# A nanobody interface with a bacterial release factor glutamine methyltransferase

This site on bacterial release factor glutamine methyltransferase poses a mixed chemical problem. Hydrophobic side chains lie among acidic and basic ones, across helices, strands and loops with exposed backbone. A binder must cover the nonpolar surface without stranding polar groups away from water.

Target sequence: MKGMNEAELLFTEVLGYGRVGLYQNRHLLLDEAQSSLIASVLKRRVRGEPLPYILGKTEFMGLHFIVNRCVLIPRPETEILIETALKYVTKSPNHQITRLNILDLGTGSGCIAVSLAKFLPNTTITATDISEEAIEIARQNALINNVEINFLCSDLFNNLKLRTSRFGLIVSNPPYVRRQDLNSLQPEISYEPGIALDGGQDGMDFYRRIIRDVPDHLEEKGFLIIEIGYAQSGPIRKLFEKSGFLEIIDIVKDYNNIDRVIVARKNLR

Starting nanobody (VHH): QLQLVESGGGLVQAGGSMRLSCAASRNEFPGYMGWHRQAPGKQRELVAKIKWTIINYADSVKGRFTISRDNTKNTVYLQMNSLKVEDTAVYYCAARTARTRQIYWGQGTQVTVSS

The predicted pose of the binder on its target:
Amino acid sequence: MKGMNEAELLFTEVLGYGRVGLYQNRHLLLDEAQSSLIASVLKRRVRGEPLPYILGKTEFMGLHFIVNRCVLIPRPETEILIETALKYVTKSPNHQITRLNILDLGTGSGCIAVSLAKFLPNTTITATDISEEAIEIARQNALINNVEINFLCSDLFNNLKLRTSRFGLIVSNPPYVRRQDLNSLQPEISYEPGIALDGGQDGMDFYRRIIRDVPDHLEEKGFLIIEIGYAQSGPIRKLFEKSGFLEIIDIVKDYNNIDRVIVARKNLR
Amino acid sequence: QLQLVESGGGLVQAGGSMRLSCAASRNEFPGYMGWHRQAPGKQRELVAKIKWTIINYADSVKGRFTISRDNTKNTVYLQMNSLKVEDTAVYYCAARTARTRQIYWGQGTQVTVSS
Repeated sequence: MKGMNEAELLFTEVLGYGRVGLYQNRHLLLDEAQSSLIASVLKRRVRGEPLPYILGKTEFMGLHFIVNRCVLIPRPETEILIETALKYVTKSPNHQITRLNILDLGTGSGCIAVSLAKFLPNTTITATDISEEAIEIARQNALINNVEINFLCSDLFNNLKLRTSRFGLIVSNPPYVRRQDLNSLQPEISYEPGIALDGGQDGMDFYRRIIRDVPDHLEEKGFLIIEIGYAQSGPIRKLFEKSGFLEIIDIVKDYNNIDRVIVARKNLR
Repeated sequence: QLQLVESGGGLVQAGGSMRLSCAASRNEFPGYMGWHRQAPGKQRELVAKIKWTIINYADSVKGRFTISRDNTKNTVYLQMNSLKVEDTAVYYCAARTARTRQIYWGQGTQVTVSS
């Protein structure tokens, strides 16, 4: 949980004060330009615009990310996806035996790819998104976080540069909101791009495509680790069973006992 | 259940240095790891913590203690320099995952700073 309330965050980020400077200047009168700027930010916030979009940035996993309306704002529960990936990658008691090739499908702001690059040594990371605008934001986020990531504009695996590529780890937080549910989302979520939320009629379109195609792109001992939405673990398990090429080895719950992350590995048959 | 094993405590002279280690079992990867301490007759207090890239220190140890972490070993370290008699306490490793939000504690290791 962050240590600052919205008012403290607004004054520190919009006016350029540090937290100490905020307390030292709490009685200082704002000039007309500062007052106008604060008023415009407050107007946007009252209308329901998410604070990260207003500020153009957010924090995720202790790292700073540029965001705008072209990308999904990183969710706190996506930390569970990253913790799970770190657990499985670092679980070997002996060593990391070779450079780990990682693919982040639907990277959005790049928050998963950048975080993995920060927390894992000796990796090569490829991150894809269908949106060129998202890729540009993710590229900026890699730069400001001093990590190298290979970005590729692609509709999942539909890019010739991926055709023969294989990865030791494939991660994704795909769109999983049912199309009919998009209009009933909380007001703040309505500001986010539909392409980042819309998982098709039943919310399962991307899971079907990922589970179908991942076996051709996983190394022999590789993992697929995906975030899932509320009540989706049952239907998704059936997709894995129907595939026969991927075995679920873990289903990780969040602190509300909701299934959140699925870990699968390639069957060797 | 996440298991935490501390090591490195003992007796040290004031002004000296000591390094504590805490290894977490590999059945979880806690994003939060840290050190707390409890002096005789006092409440347990935060000494230092790492949550992902964010590091915090208690005011009483800033500039003297350094926390660090090796993600590949799932291990957190506390380097304690310029030790004072007031640093005498049982030091506890703490860890927390995003998925459970429950704090797990080590058994504690005694640090005794003699004058």

All structures are computed, and each change in binding is a prediction model's assessment of the interface rather than a measurement. Numbering is sequential along each chain and follows no antibody scheme. Residues belong to the nanobody unless marked as the target's.

Initially, CDR1 lies along the target helix bearing Glu83, Leu86 and Lys87. CDR2 sits against target Met61, Gly62 and Phe119, and CDR3 reaches target Ile80 and Tyr255. Each round modifies the baseline, meaning the best design so far, and is compared with it.

## CDR3 and the helix-facing side of CDR1

Round 1 puts tyrosine in place of Arg99 in CDR3 and is predicted to impair binding severely. Arg99 rests against target Ile80, and its backbone hydrogen-bonds to that of target Tyr255. The variant cannot be placed reliably, so its contacts are unknown.

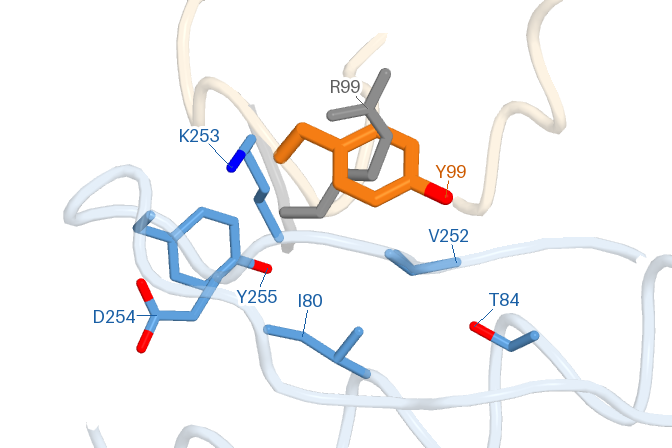
Tyrosine in place of Arg99, with the old side chain gray, the new one orange, and target residues including Ile80, Val252 and Tyr255 blue. These views use one predicted model apiece and draw its polar contacts as dashes; the text follows the consensus of the predictions, so the two can differ.

Round 2, with leucine in place of Arg99, also ranks far worse. Leucine might seem a natural partner for target Ile80, yet no dependable binding geometry emerges. Hydrophobicity alone appears insufficient here.

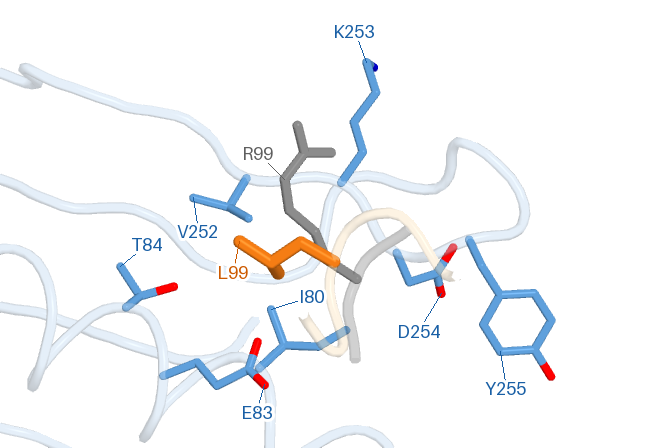
Leucine in place of Arg99, overlaid on the baseline pose near target Ile80, Val252 and Tyr255.

In round 3, tyrosine in place of Phe29 in CDR1 is predicted to be harmless but brings no gain. Either ring lies against target Leu86 and Lys87, suggesting that the added hydroxyl matters little. Phe29 stays.

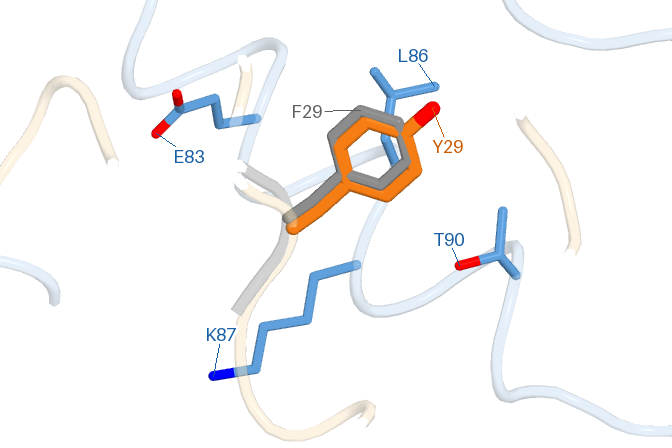
Tyrosine in place of Phe29, beside target Leu86 and Lys87.

Round 4 combines phenylalanine in place of Arg26 with methionine in place of Arg99, giving a much poorer predicted binder. In the baseline, Arg26 of CDR1 hydrogen-bonds to the backbone of target Thr90 and leans on target Lys91. Both substitutions trade a charged hydrogen-bond donor for a nonpolar group, but the variant's placement is uncertain and their effects cannot be separated.

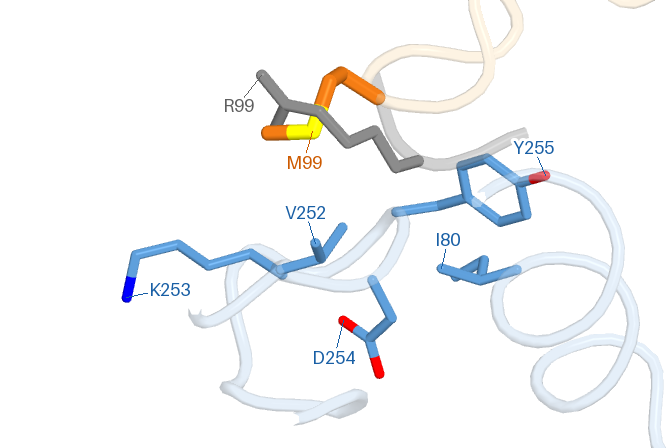
Methionine in place of Arg99, near target Ile80, Val252 and Tyr255.

## CDR2 and CDR3 at the target's strands and loops

Round 5 introduces lysine in place of Ile54 in CDR2 and is predicted to improve binding. Lysine preserves isoleucine's contact with target Gly62 and adds a salt bridge to target Glu59. That charge pairing plausibly explains the gain, even though Arg99 loses contact with target Ile80. Lys54 enters the baseline.

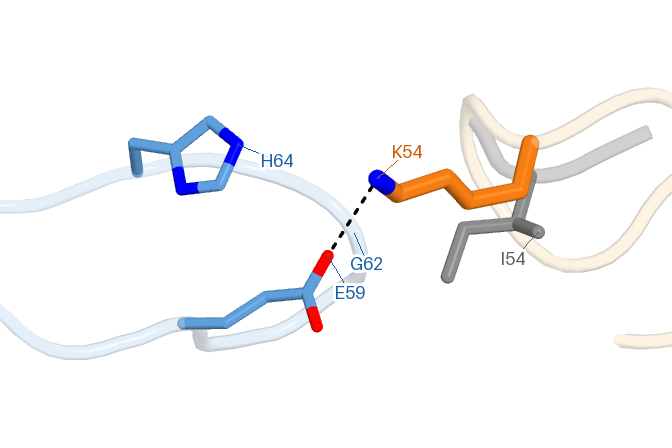
Lysine in place of Ile54, with target Glu59, Gly62 and His64.

With tyrosine in place of Arg101 in CDR3, round 6 ranks worse. Both side chains lie against target Tyr255. Nearby, Ala98 gains contact with target Glu79, and Arg99 exchanges target Val252 for Ile80. These shifts do not clearly explain the decline, and Arg101 is retained.

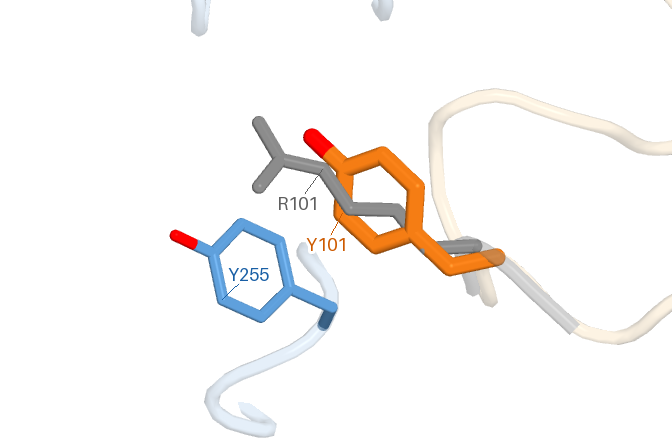
Tyrosine in place of Arg101, beside target Tyr255.

Histidine in place of Arg99, in round 7, is predicted to stabilize the complex. The baseline arginine contacts target Val252 and Lys253, whereas histidine contacts target Ile80 and Val252, keeping the backbone bond to target Tyr255. Trp52 and Ala98 also settle against target Glu79, with Trp52 forming a hydrogen bond to it. A compact ring that, like arginine, offers polar nitrogens may suit this partly nonpolar spot better than tyrosine or leucine. His99 is carried forward.

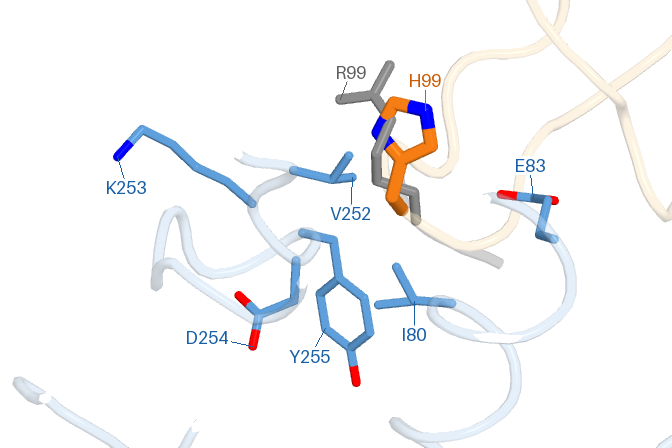
Histidine in place of Arg99, among target Ile80, Val252, Lys253 and Tyr255.

Round 8 tests arginine in place of Thr53 in CDR2, which is predicted to be very harmful. Threonine hydrogen-bonds to the backbone of target Gly62 and contacts target Leu63 and Phe119. Arginine touches all three but loses the bond and brings its positive charge close to target Lys118. Trp52 and Ala98 lose their packing against target Glu79, although Lys54 gains some against target Glu59. Repulsion and bulk are likely causes, and the substitution is dropped.

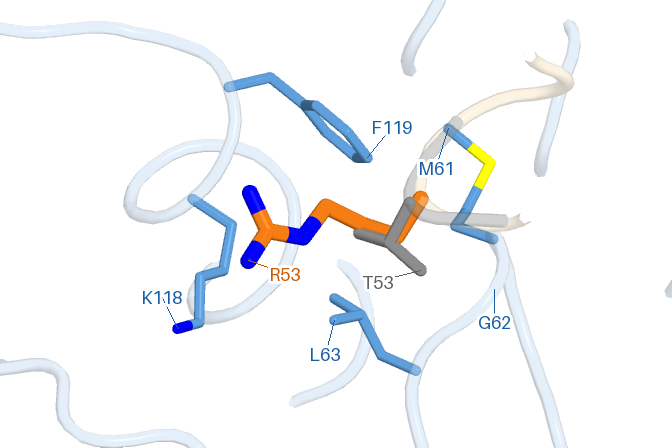
Arginine in place of Thr53, with target Gly62, Leu63, Lys118 and Phe119.

In round 9, tryptophan in place of Arg101 ranks far worse. Contact with target Tyr255 persists, so the contacts offer no explanation. Since tyrosine also fares poorly, arginine's charge or flexibility may matter more than aromatic surface.

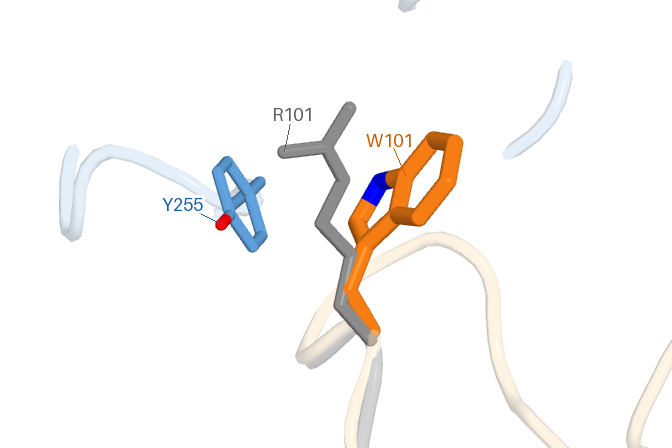
Tryptophan in place of Arg101, next to target Tyr255.

## The central helix and its hydrophobic neighbors

Round 10 pairs histidine in place of Asn27 with arginine in place of Thr97 and is predicted to destabilize the complex greatly. In the baseline, the Asn27 backbone hydrogen-bonds to target Lys87, and Thr97 of CDR3 rests on target Glu83. An arginine near that glutamate looks attractive, but the variant has no trustworthy pose, and either substitution could be responsible.

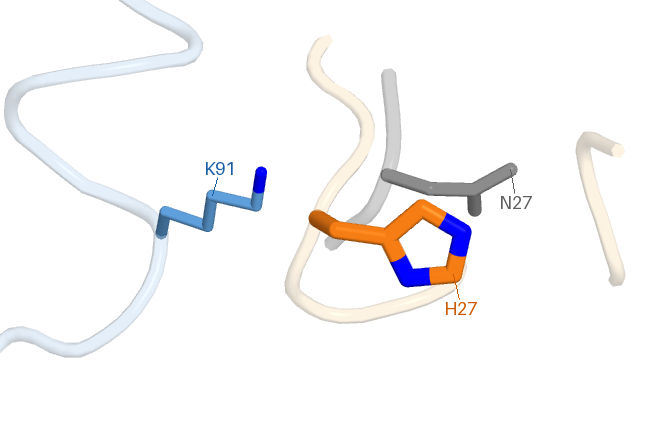
Histidine in place of Asn27, superimposed on the baseline pose near target Lys91.

Glutamine in place of Glu28 in CDR1 makes the round 11 variant a much poorer predicted binder. Both residues merely graze target Lys87, so direct contacts do not account for the loss. Because they are similar in size, the negative charge may be what counts, perhaps through longer-range attraction or an effect on loop shape.

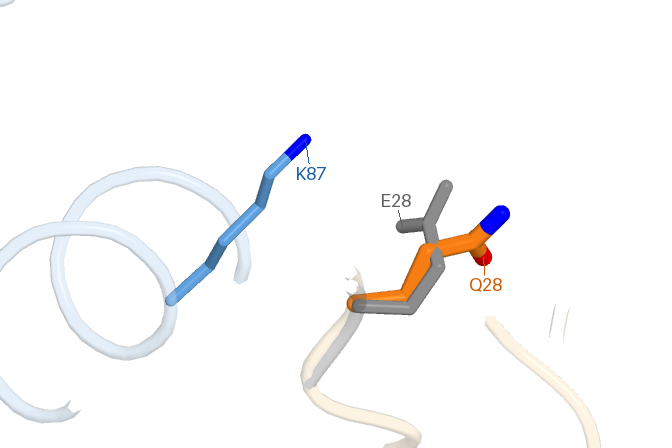
Glutamine in place of Glu28, near target Lys87.

Round 12 carries asparagine in place of Phe29 and threonine in place of Trp52, and is predicted to impair binding severely. Phe29 covers target Leu86 and Lys87, while Trp52 in CDR2 spans target Met61, Glu79, Glu83, Leu86 and Phe119. With both rings replaced by small polar groups, the nanobody finds no convincing position. Lost nonpolar burial is a reasonable inference, though neither ring's share is isolated.

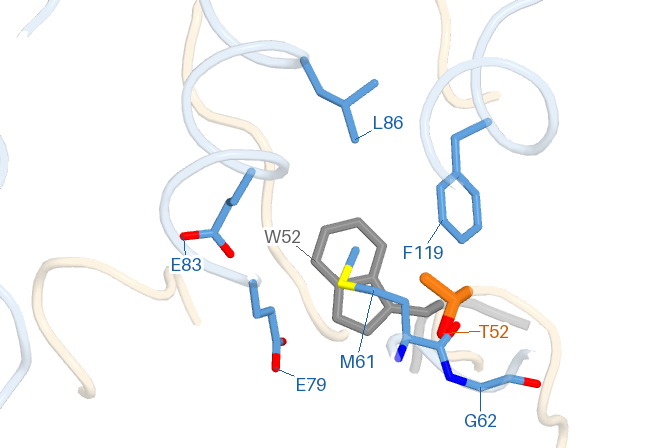
Threonine in place of Trp52, overlaid on the baseline pose amid target Met61, Glu79, Glu83, Leu86 and Phe119.

Round 13 repeats tyrosine in place of Phe29 on the current baseline and ranks about the same. The ring still covers target Leu86 and Lys87. Framework Asn71 loses its hydrogen bond to the backbone of target Phe119, and Ala98 leaves target Glu79, without evident cost. The baseline keeps phenylalanine.

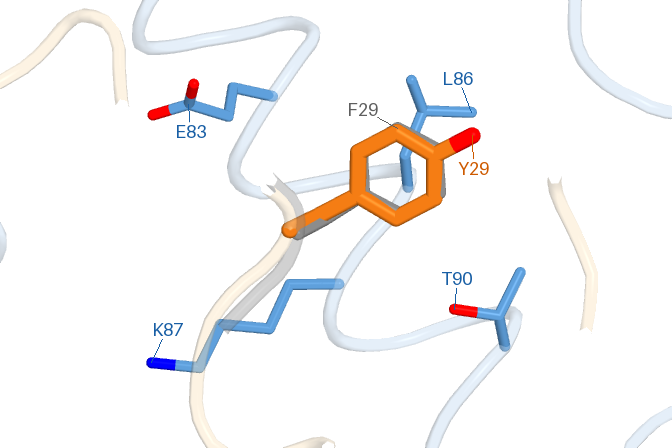
Tyrosine in place of Phe29, alongside target Glu83, Leu86, Lys87 and Thr90.

In round 14, serine in place of Arg26 together with glycine in place of Arg101 is predicted to be harmful. Serine gives up the hydrogen bond to the backbone of target Thr90 and only brushes target Lys87 and Lys91. Glycine leaves target Tyr255 and makes no lasting contact. Lost reach at either position could explain the result.

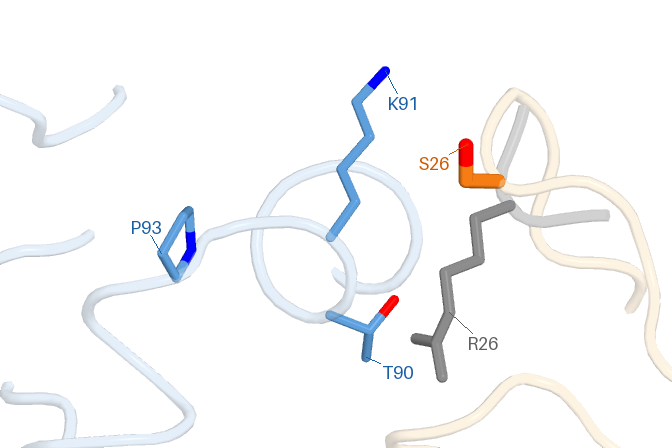
Serine in place of Arg26, near target Thr90, Lys91 and Pro93.

Round 15, with valine in place of Phe29 and histidine in place of Thr97, ranks far worse. The original residues both lie on the target helix, at Leu86 and Lys87 and at Glu83 respectively. Valine may cover too little or histidine may crowd the helix, but the modelled complex is too uncertain to tell.

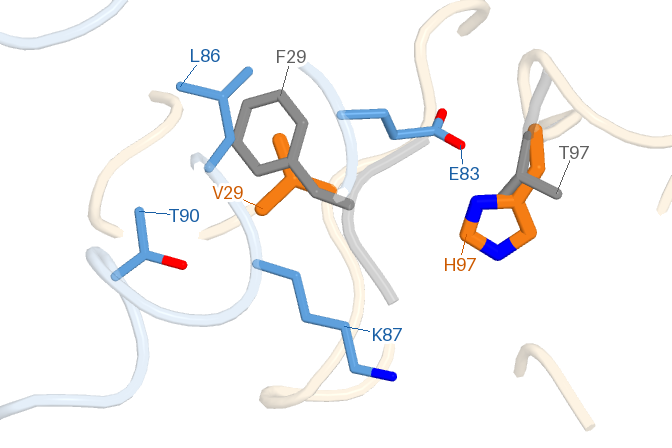
Valine in place of Phe29 and histidine in place of Thr97, with target Glu83, Leu86 and Lys87.

Round 16 combines valine in place of Thr53 with lysine in place of Arg96, giving a better predicted binder. Valine forgoes threonine's hydrogen bond but sits against target Gly62, Leu63 and Phe119. In CDR3, Arg96 only skims target Glu83, and lysine has no persistent target contact. A small, uncharged side chain with more nonpolar surface may suit position 53, though neither substitution can be credited alone. Both are kept.

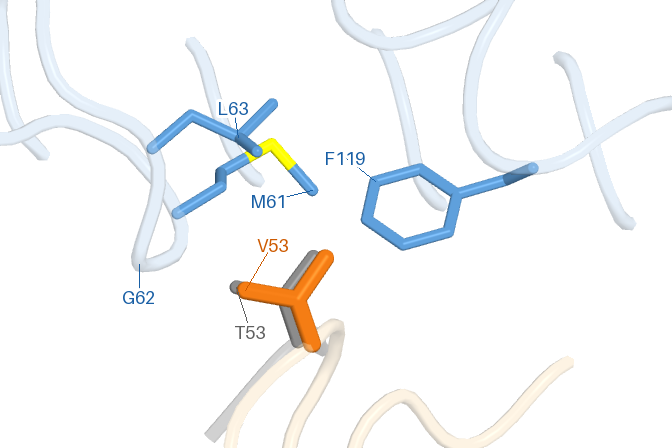
Valine in place of Thr53, with target Met61, Gly62, Leu63 and Phe119.

## The whole interface

The best design of the series carries Val53, Lys54, Lys96 and His99. It ranks far better than the start, and its interface is predicted with confidence.

Final sequence: QLQLVESGGGLVQAGGSMRLSCAASRNEFPGYMGWHRQAPGKQRELVAKIKWVKINYADSVKGRFTISRDNTKNTVYLQMNSLKVEDTAVYYCAAKTAHTRQIYWGQGTQVTVSS

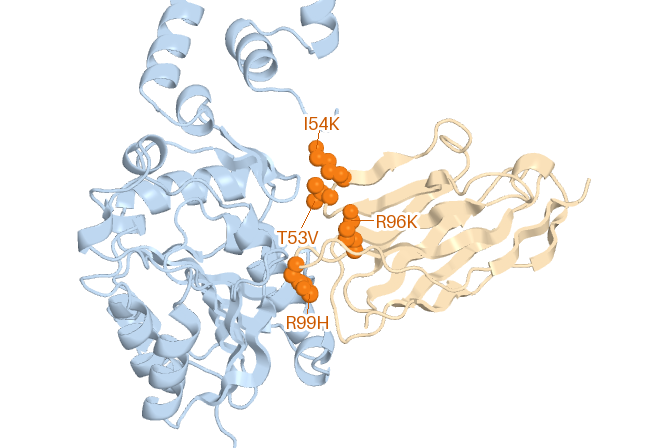
The final complex, with the target pale blue, the nanobody pale orange and the side chains that differ from the start as orange spheres.

The predictions favor an aromatic center, with tryptophan at position 52 and phenylalanine or tyrosine at 29 around target Leu86. Backbone hydrogen bonds from positions 27, 31, 98 and 99 hold the loops to the target helix and target Tyr255, while framework Asn71 and Thr72 meet target Phe119 and Pro121. Around this center, the preferred residues are lysine at 54 opposite target Glu59, a small uncharged side chain at 53, and histidine at 99 against target Ile80 and Val252.

The predictions also favor keeping Glu28, despite its slight contact, and Arg101. Support for Arg26, Asn27, Trp52 and Thr97 comes only from their contacts and from paired substitutions. They disfavor arginine at 53 near target Lys118, tyrosine or leucine at 99, large aromatic rings at 101, and removal of both central rings together.